# A minibinder against an M23 family metallopeptidase

The binder covers a broad surface of an M23 family metallopeptidase from Chloroflexota, made up of exposed β-strands, their connecting loops and the C-terminal helical region. It is a 72-residue minibinder that lays its own strands against those of the target. Structures and outcomes are both computed, not measured: each mutation's effect is inferred from how a model judges the predicted interface.

Target sequence: MADGVVVRAALDYRGLTAAQNAAYAARSIELGYTPADVLDGYRGRQVWIDHGGGLVSHYAHLGSIAPGIVEGAAVTRGQVIATVGNSGTPGSVDSQTYDVHLHLELWLGDHFVGQFLRPIEAREWLEKMLQ

Starting binder: MSEFYKPYFEFDGRLLRPREVYEFPEEIPGEEFPAKLIFDEVDGRRLLSLEIYAPGYEVVINKNGFASLRRV

Backbone model:
Amino acid sequence: MADGVVVRAALDYRGLTAAQNAAYAARSIELGYTPADVLDGYRGRQVWIDHGGGLVSHYAHLGSIAPGIVEGAAVTRGQVIATVGNSGTPGSVDSQTYDVHLHLELWLGDHFVGQFLRPIEAREWLEKMLQ
Amino acid sequence: MSEFYKPYFEFDGRLLRPREVYEFPEEIPGEEFPAKLIFDEVDGRRLLSLEIYAPGYEVVINKNGFASLRRV
């Protein structure tokens, strides 16, 4: 039984260039906020996994996406999804090792699940996720 | 109509404002790396995200069906 289905895999993400980063910053300054497409660009290389019932997890700033992780693919426990990277961060313009971190979100429909959690509850959830 | 779509992140009776960051104050059992909980606002929606400093790790589907980190 599959533990989820890949619903997005940014296999053709080409990296954040200096010109793109400058354009993103300029657009955000002009608008007075960061628009959704700029935020998506700053998330970098991403994988999204649907766990059923509208529950979708997002993994961002990925370094590489594992073979077979394509939209529509089933995933099962023990399966490698990606490496952690810094893609899409401003630091990635000049380095692949600066500020390497995983950015993780959990969504139910158009709501993120953690929006009702206290920090201690989020810590407990993190412990369960990282097991 | 419910406000479930634009909730507040509450901590000890306080509401977190956009761009507030909480670093976990104590070592979580089994945790080996710094983590941050980030509350932000994008396009009128409030986001809660988790950022984990994890050079040399890969993302793996865990026993709960979500993903966790494994050292390469």

In the starting model, binder strand 4 pairs its backbone with target V100, L102 and L104, and strand 5 runs along target G78 to V84. Mutations always refer to the binder, and each step starts from, and is compared with, the best design so far.

## Binder strands 2 and 4

Step 1 introduces F24Y/L47E/L48I, and predicted binding is weaker. Originally, binder F24 lies against target L126, L47 against target W107 and F112, and L48 against target F112 and G114. The mutations add a hydroxyl, a charge and a β-branch to these nonpolar contacts. The variant cannot be placed reliably, so the responsible change is unknown.

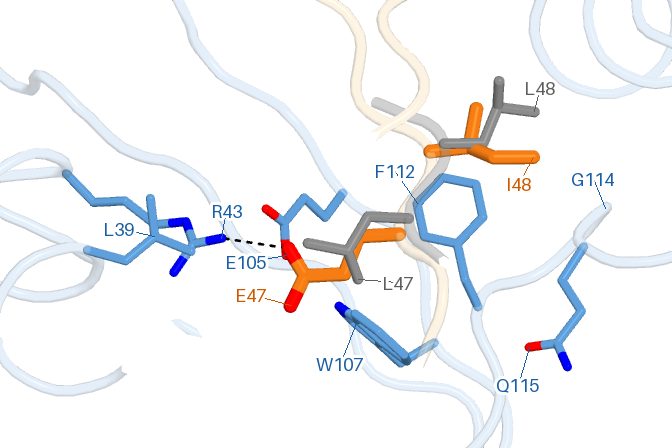
L47E and L48I near target R43, W107, F112 and G114, with old side chains in gray, new ones in orange and target residues in blue. These views use one predicted model apiece and draw its polar contacts as dashes; the text goes by what most predictions agree on, which may be fewer bonds.

With I28Q/P29K/A54L in step 2, computed binding goes down sharply. Binder I28 had rested on target E127, P29 had no stable contact, and A54 had formed a backbone hydrogen bond with target V100. Leucine might crowd that pairing, but no dependable pose emerges to test the idea.

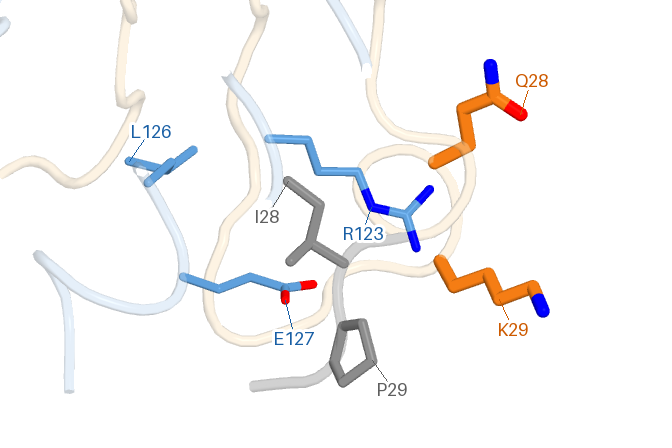
I28Q and P29K, overlaid on the earlier design's pose, with target R123, L126 and E127.

Step 3, F24Y/A54G, leaves predicted binding about the same. Binder G54 keeps the backbone bond to target V100, which needs no side chain, while Y24 loses the contact with target L126. The binder shifts, and its F9, L37 and F39 meet target E127, R123 and P119, respectively, perhaps offsetting contacts lost elsewhere. The mutations are not kept.

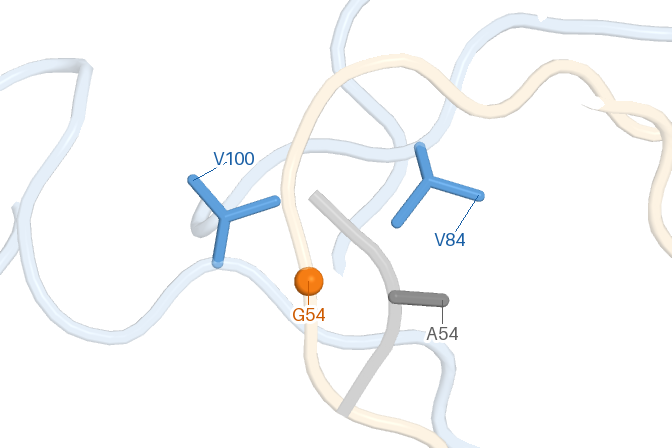
A54G beside target V84 and V100.

Y5A/F24Y/L50S, in step 4, gives a poorer predicted binder. Binder Y5 had only grazed target Q115, whereas L50 had paired with the backbone of target L104 and nestled against L104 and L126. Since F24Y was tolerated in step 3, a small polar serine among these leucines is a plausible cause, although the variant's pose is too uncertain to confirm it.

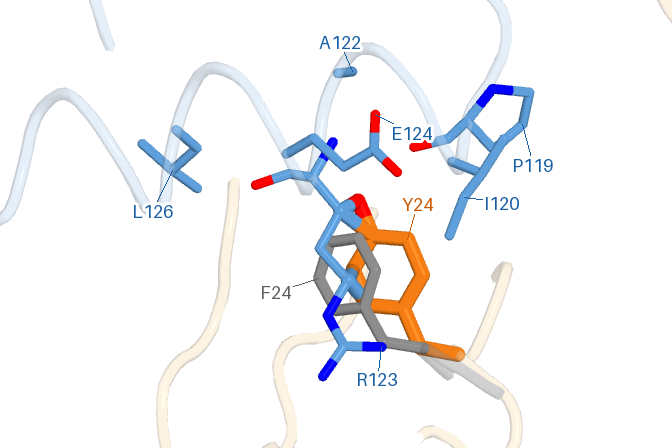
F24Y near target P119, A122, R123 and L126.

## Loops and flanking contacts

The modelled interaction gets weaker with E26D/K63F/F66Y in step 5. Binder E26 had lightly touched target R123, K63 had leaned on target Q131, and F66 had sat among target H51, L55, L106 and M129. A tyrosine hydroxyl may suit that largely nonpolar pocket poorly, but without a reliable pose the mutations cannot be told apart.

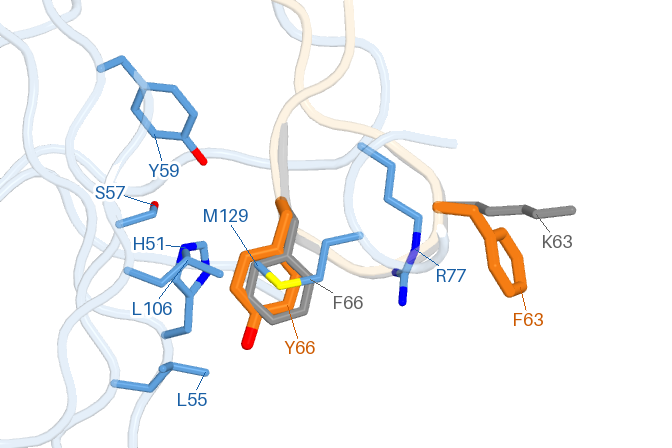
F66Y and K63F with target H51, L55, R77, L106 and M129.

Step 6 makes P29D/L47E, and predicted binding is much stronger. Where binder L47 had lain on target W107 and F112, E47 keeps the W107 contact and forms a salt bridge with target R43, despite the nearby negative charge of target E105. Binder D29, like the proline, has no stable contact.

The salt bridge is an appealing explanation, but neither mutation is tested alone, and L47E was also part of the weaker variant in step 1. Its effect may depend on the surrounding sequence. This becomes the best design so far, and both mutations are carried forward.

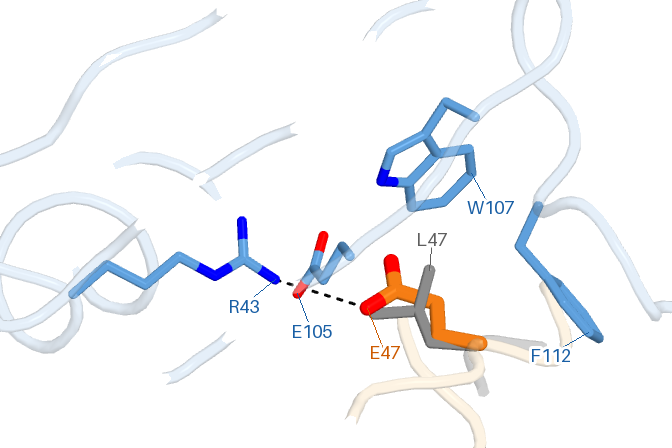
L47E with target R43, E105, W107 and F112.

A54K/P55V follows in step 7, and computed binding falls steeply. Binder K54 brushes target V84 and V100, as alanine did, and also H101, while V55 replaces proline against target V100. Elsewhere, binder L50 loses target L126 and E58 loses target T83. The local contacts hardly explain so large a drop; losing proline's rigidity or adding a long charged side chain may disturb the turn.

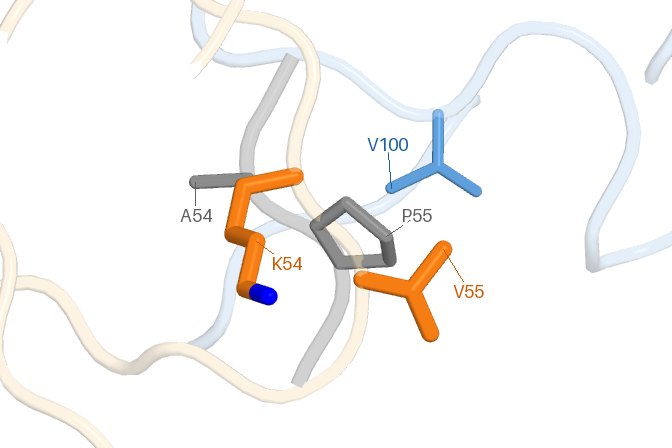
A54K and P55V next to target V100.

Step 8 tries Y53R/I61V/K63E, with no clear change in predicted binding. Binder R53 only skims target V100 and H101, where tyrosine had rested on H101. V61 preserves isoleucine's contacts with target V75, T76, R77 and I81 and its backbone bonds to G78 and Q79, suggesting that either branched side chain fits. E63 gives up lysine's hydrogen bonds to target R77 and Q131. None of these mutations is adopted here.

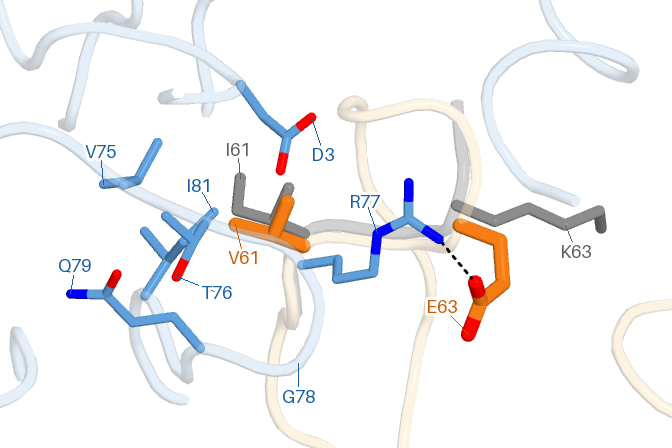
I61V and K63E with target V75 to Q79 and I81.

In step 9, E3L/R70F makes the modelled interaction weaker. Binder position 3 has no lasting target contact before or after, and F70 loses arginine's faint contact with target G78 and V80. Binder E58 also leaves target T83. These small changes offer little explanation, though replacing peripheral charges with hydrophobic groups could affect the binder itself.

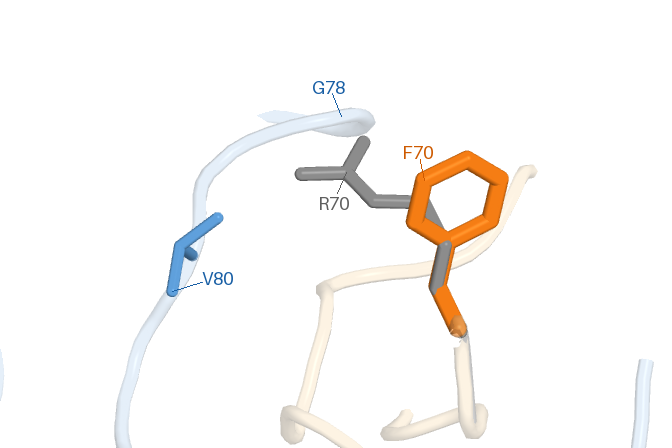
R70F near target G78 and V80.

## The target's central strand and nearby helix

Computed binding goes down with R46F/L50A/E58D in step 10. Binder F46 lies on target F112 as arginine did. A50 retains its backbone bond and contact with target L104 but no longer reaches L126, and the shorter D58 keeps target V80 but loses T83. Either shortening could matter; the first echoes L50S and suggests that position 50 needs nonpolar bulk.

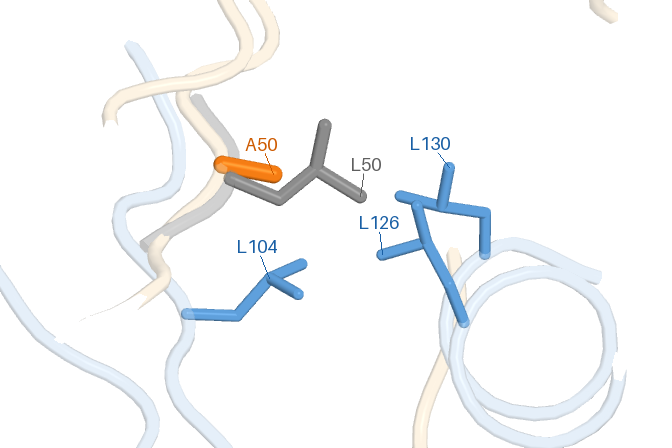
L50A with target L104, L126 and L130.

Step 11, F24Y/E51D/Y53R, yields a better predicted binder. Binder D51 stays against target H101 and hydrogen-bonds to H103, a bond that E51 made in the starting model but not in the step 6 design. Y24 and R53 loosen their predecessors' contacts with target R123 and H101, respectively. Binder E26 and I28 now settle on target L130, and the backbone of E27 bonds to target Q131.

The shorter carboxylate may be better placed for the histidine, and F24Y and Y53R have each appeared in a neutral step, but E51D is never isolated. All three are carried forward in the new best design so far.

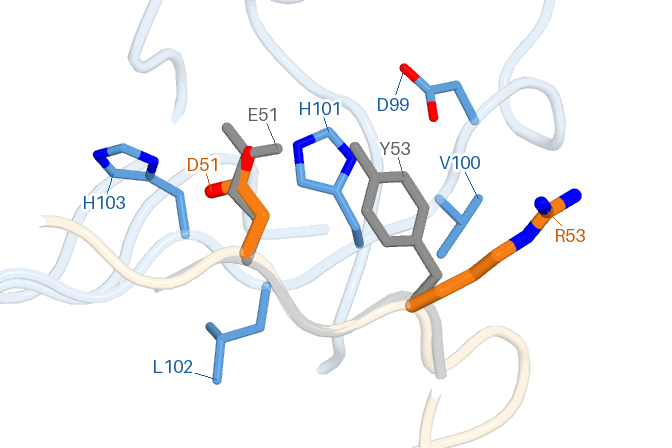
E51D and Y53R along target D99 to H103.

Predicted binding is essentially unchanged by E26L/L48I in step 12. Binder L26 contacts target E127 in place of L130, and I48 sits on target G114, which leucine had merely brushed. Binder V42 and V60 lose their contacts with target L39 and G78. The exchanges appear to balance, and the pair is not retained.

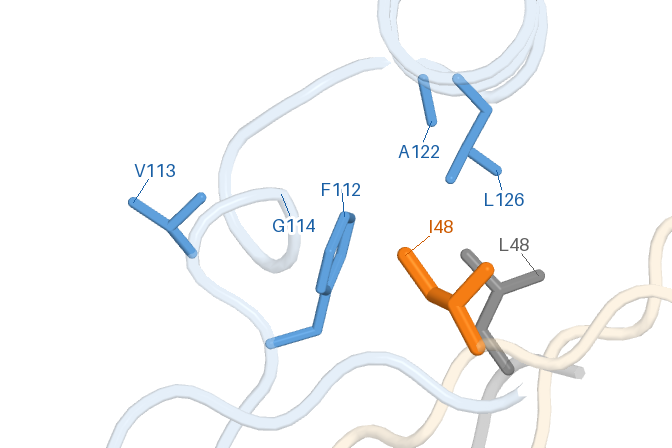
L48I with target F112, V113, G114, A122 and L126.

## Binder strands 4 to 6

Step 13 combines A54G/P55R/E58V, and predicted binding is weaker. Binder G54 loosens alanine's contact with target V84, R55 reaches target T97 as well as V100, and V58 keeps target V80 and T83. Even a new salt bridge from binder R53 to target D99 does not compensate. Adding glycine while removing proline may leave the turn too flexible, although the contacts do not establish this.

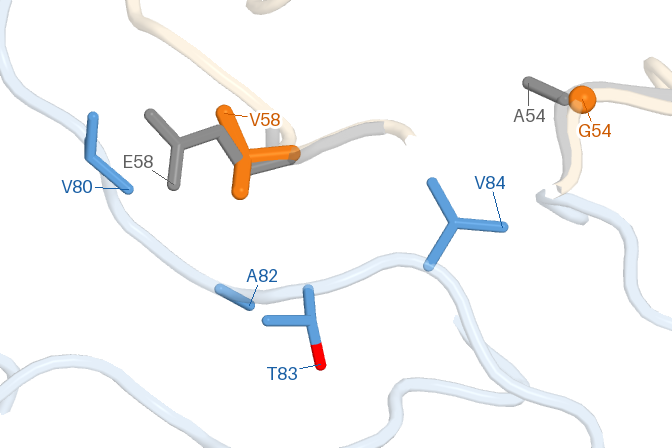
E58V and A54G with target V80, A82, T83 and V84.

The modelled interaction gets far weaker with E47P/R53I/N62L in step 14. Binder E47 had supplied the salt bridge to target R43, R53 had grazed target V100 and H101, and N62 had hydrogen-bonded to the backbone of target M129. The replacements at 47 and 62 cannot make those polar contacts, and proline tends to disrupt a strand. No trustworthy pose is available to apportion the loss.

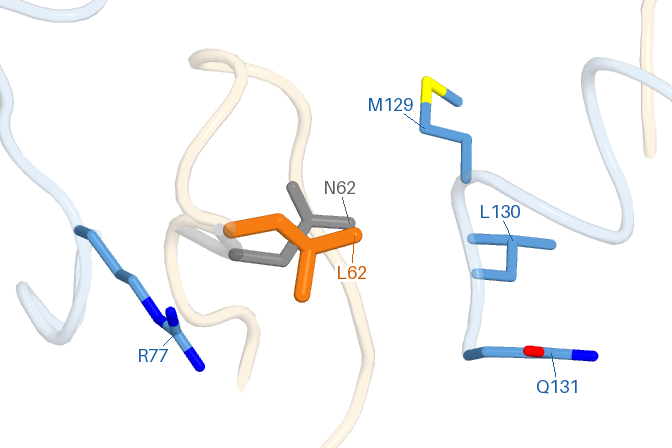
N62L near target R77, M129, L130 and Q131.

E26L/L48I/K63E, in step 15, leaves computed binding about level. Binder L26 and I48 again contact target E127 and G114, while E63 trades lysine's hydrogen bond to the backbone of target Q131 for a light touch on R77. Step 12 differs only by lacking K63E and has a similar outcome, so that bond appears dispensable. The variant is set aside.

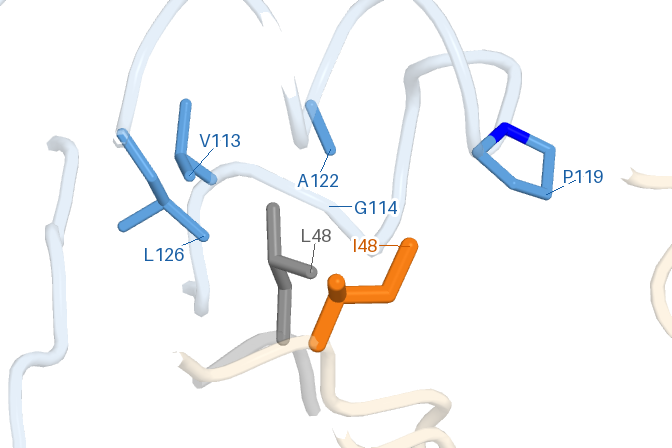
L48I with target V113, G114, P119, A122 and L126.

Step 16 introduces A54I/E58N/R70L, and the result is a poorer predicted binder. Binder I54 still meets target V84, but N58 loses target T83 and L70 loses arginine's slight contact with target G78 and V80. Binder E26, E27 and I28 also lose their contacts with target L130 and Q131. A bulkier residue at 54 may alter the seating, though its effect cannot be separated from the others.

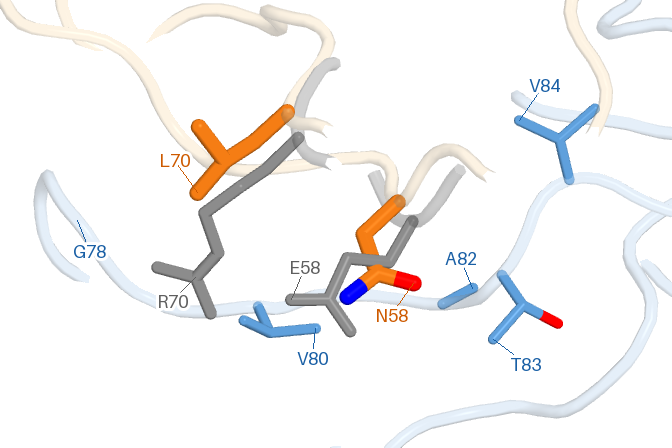
E58N and R70L with target G78, V80, A82, T83 and V84.

## What the target wants from a binder

The best design overall comes from step 11 and carries F24Y/P29D/L47E/E51D/Y53R. Its predicted binding is much stronger than that of the starting binder, and its interface is modelled with confidence.

Final binder: MSEFYKPYFEFDGRLLRPREVYEYPEEIDGEEFPAKLIFDEVDGRRELSLDIRAPGYEVVINKNGFASLRRV

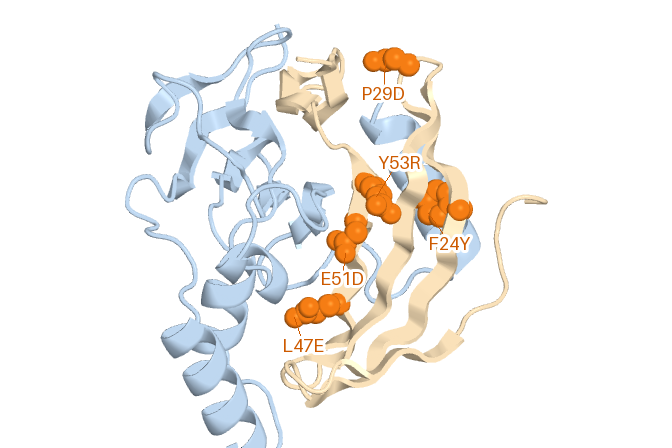
The whole final complex, with the target in pale blue, the binder in pale orange and side chains that differ from the start as orange spheres.

The predictions favor backbone pairing on two fronts: binder L50 and I52 with target L104 and L102, and binder Y57, V59 and I61 with target G78 to V84. Nonpolar side chains fill in around these bonds. Leucine at 50 reaches target L126, isoleucine or valine suits 61, and phenylalanine at 66 occupies the pocket of target H51, L55, L106 and M129. Binder positions 52, 57 and 59 were never varied, so their importance rests on the modelled contacts alone.

Among polar groups, the predictions favor glutamate at binder 47 facing target R43 and aspartate at 51 facing target H103, each gained together with other mutations. They also favor keeping A54 and P55 at the turn, E58 against target V80 and T83, and N62 at the backbone of target M129. Binder positions 26, 48 and 63 appear more forgiving.

The changes to avoid, all judged from combined mutations, are shrinking binder position 50, enlarging 54, replacing P55 or E58, putting proline into strand 4, and making 70 hydrophobic.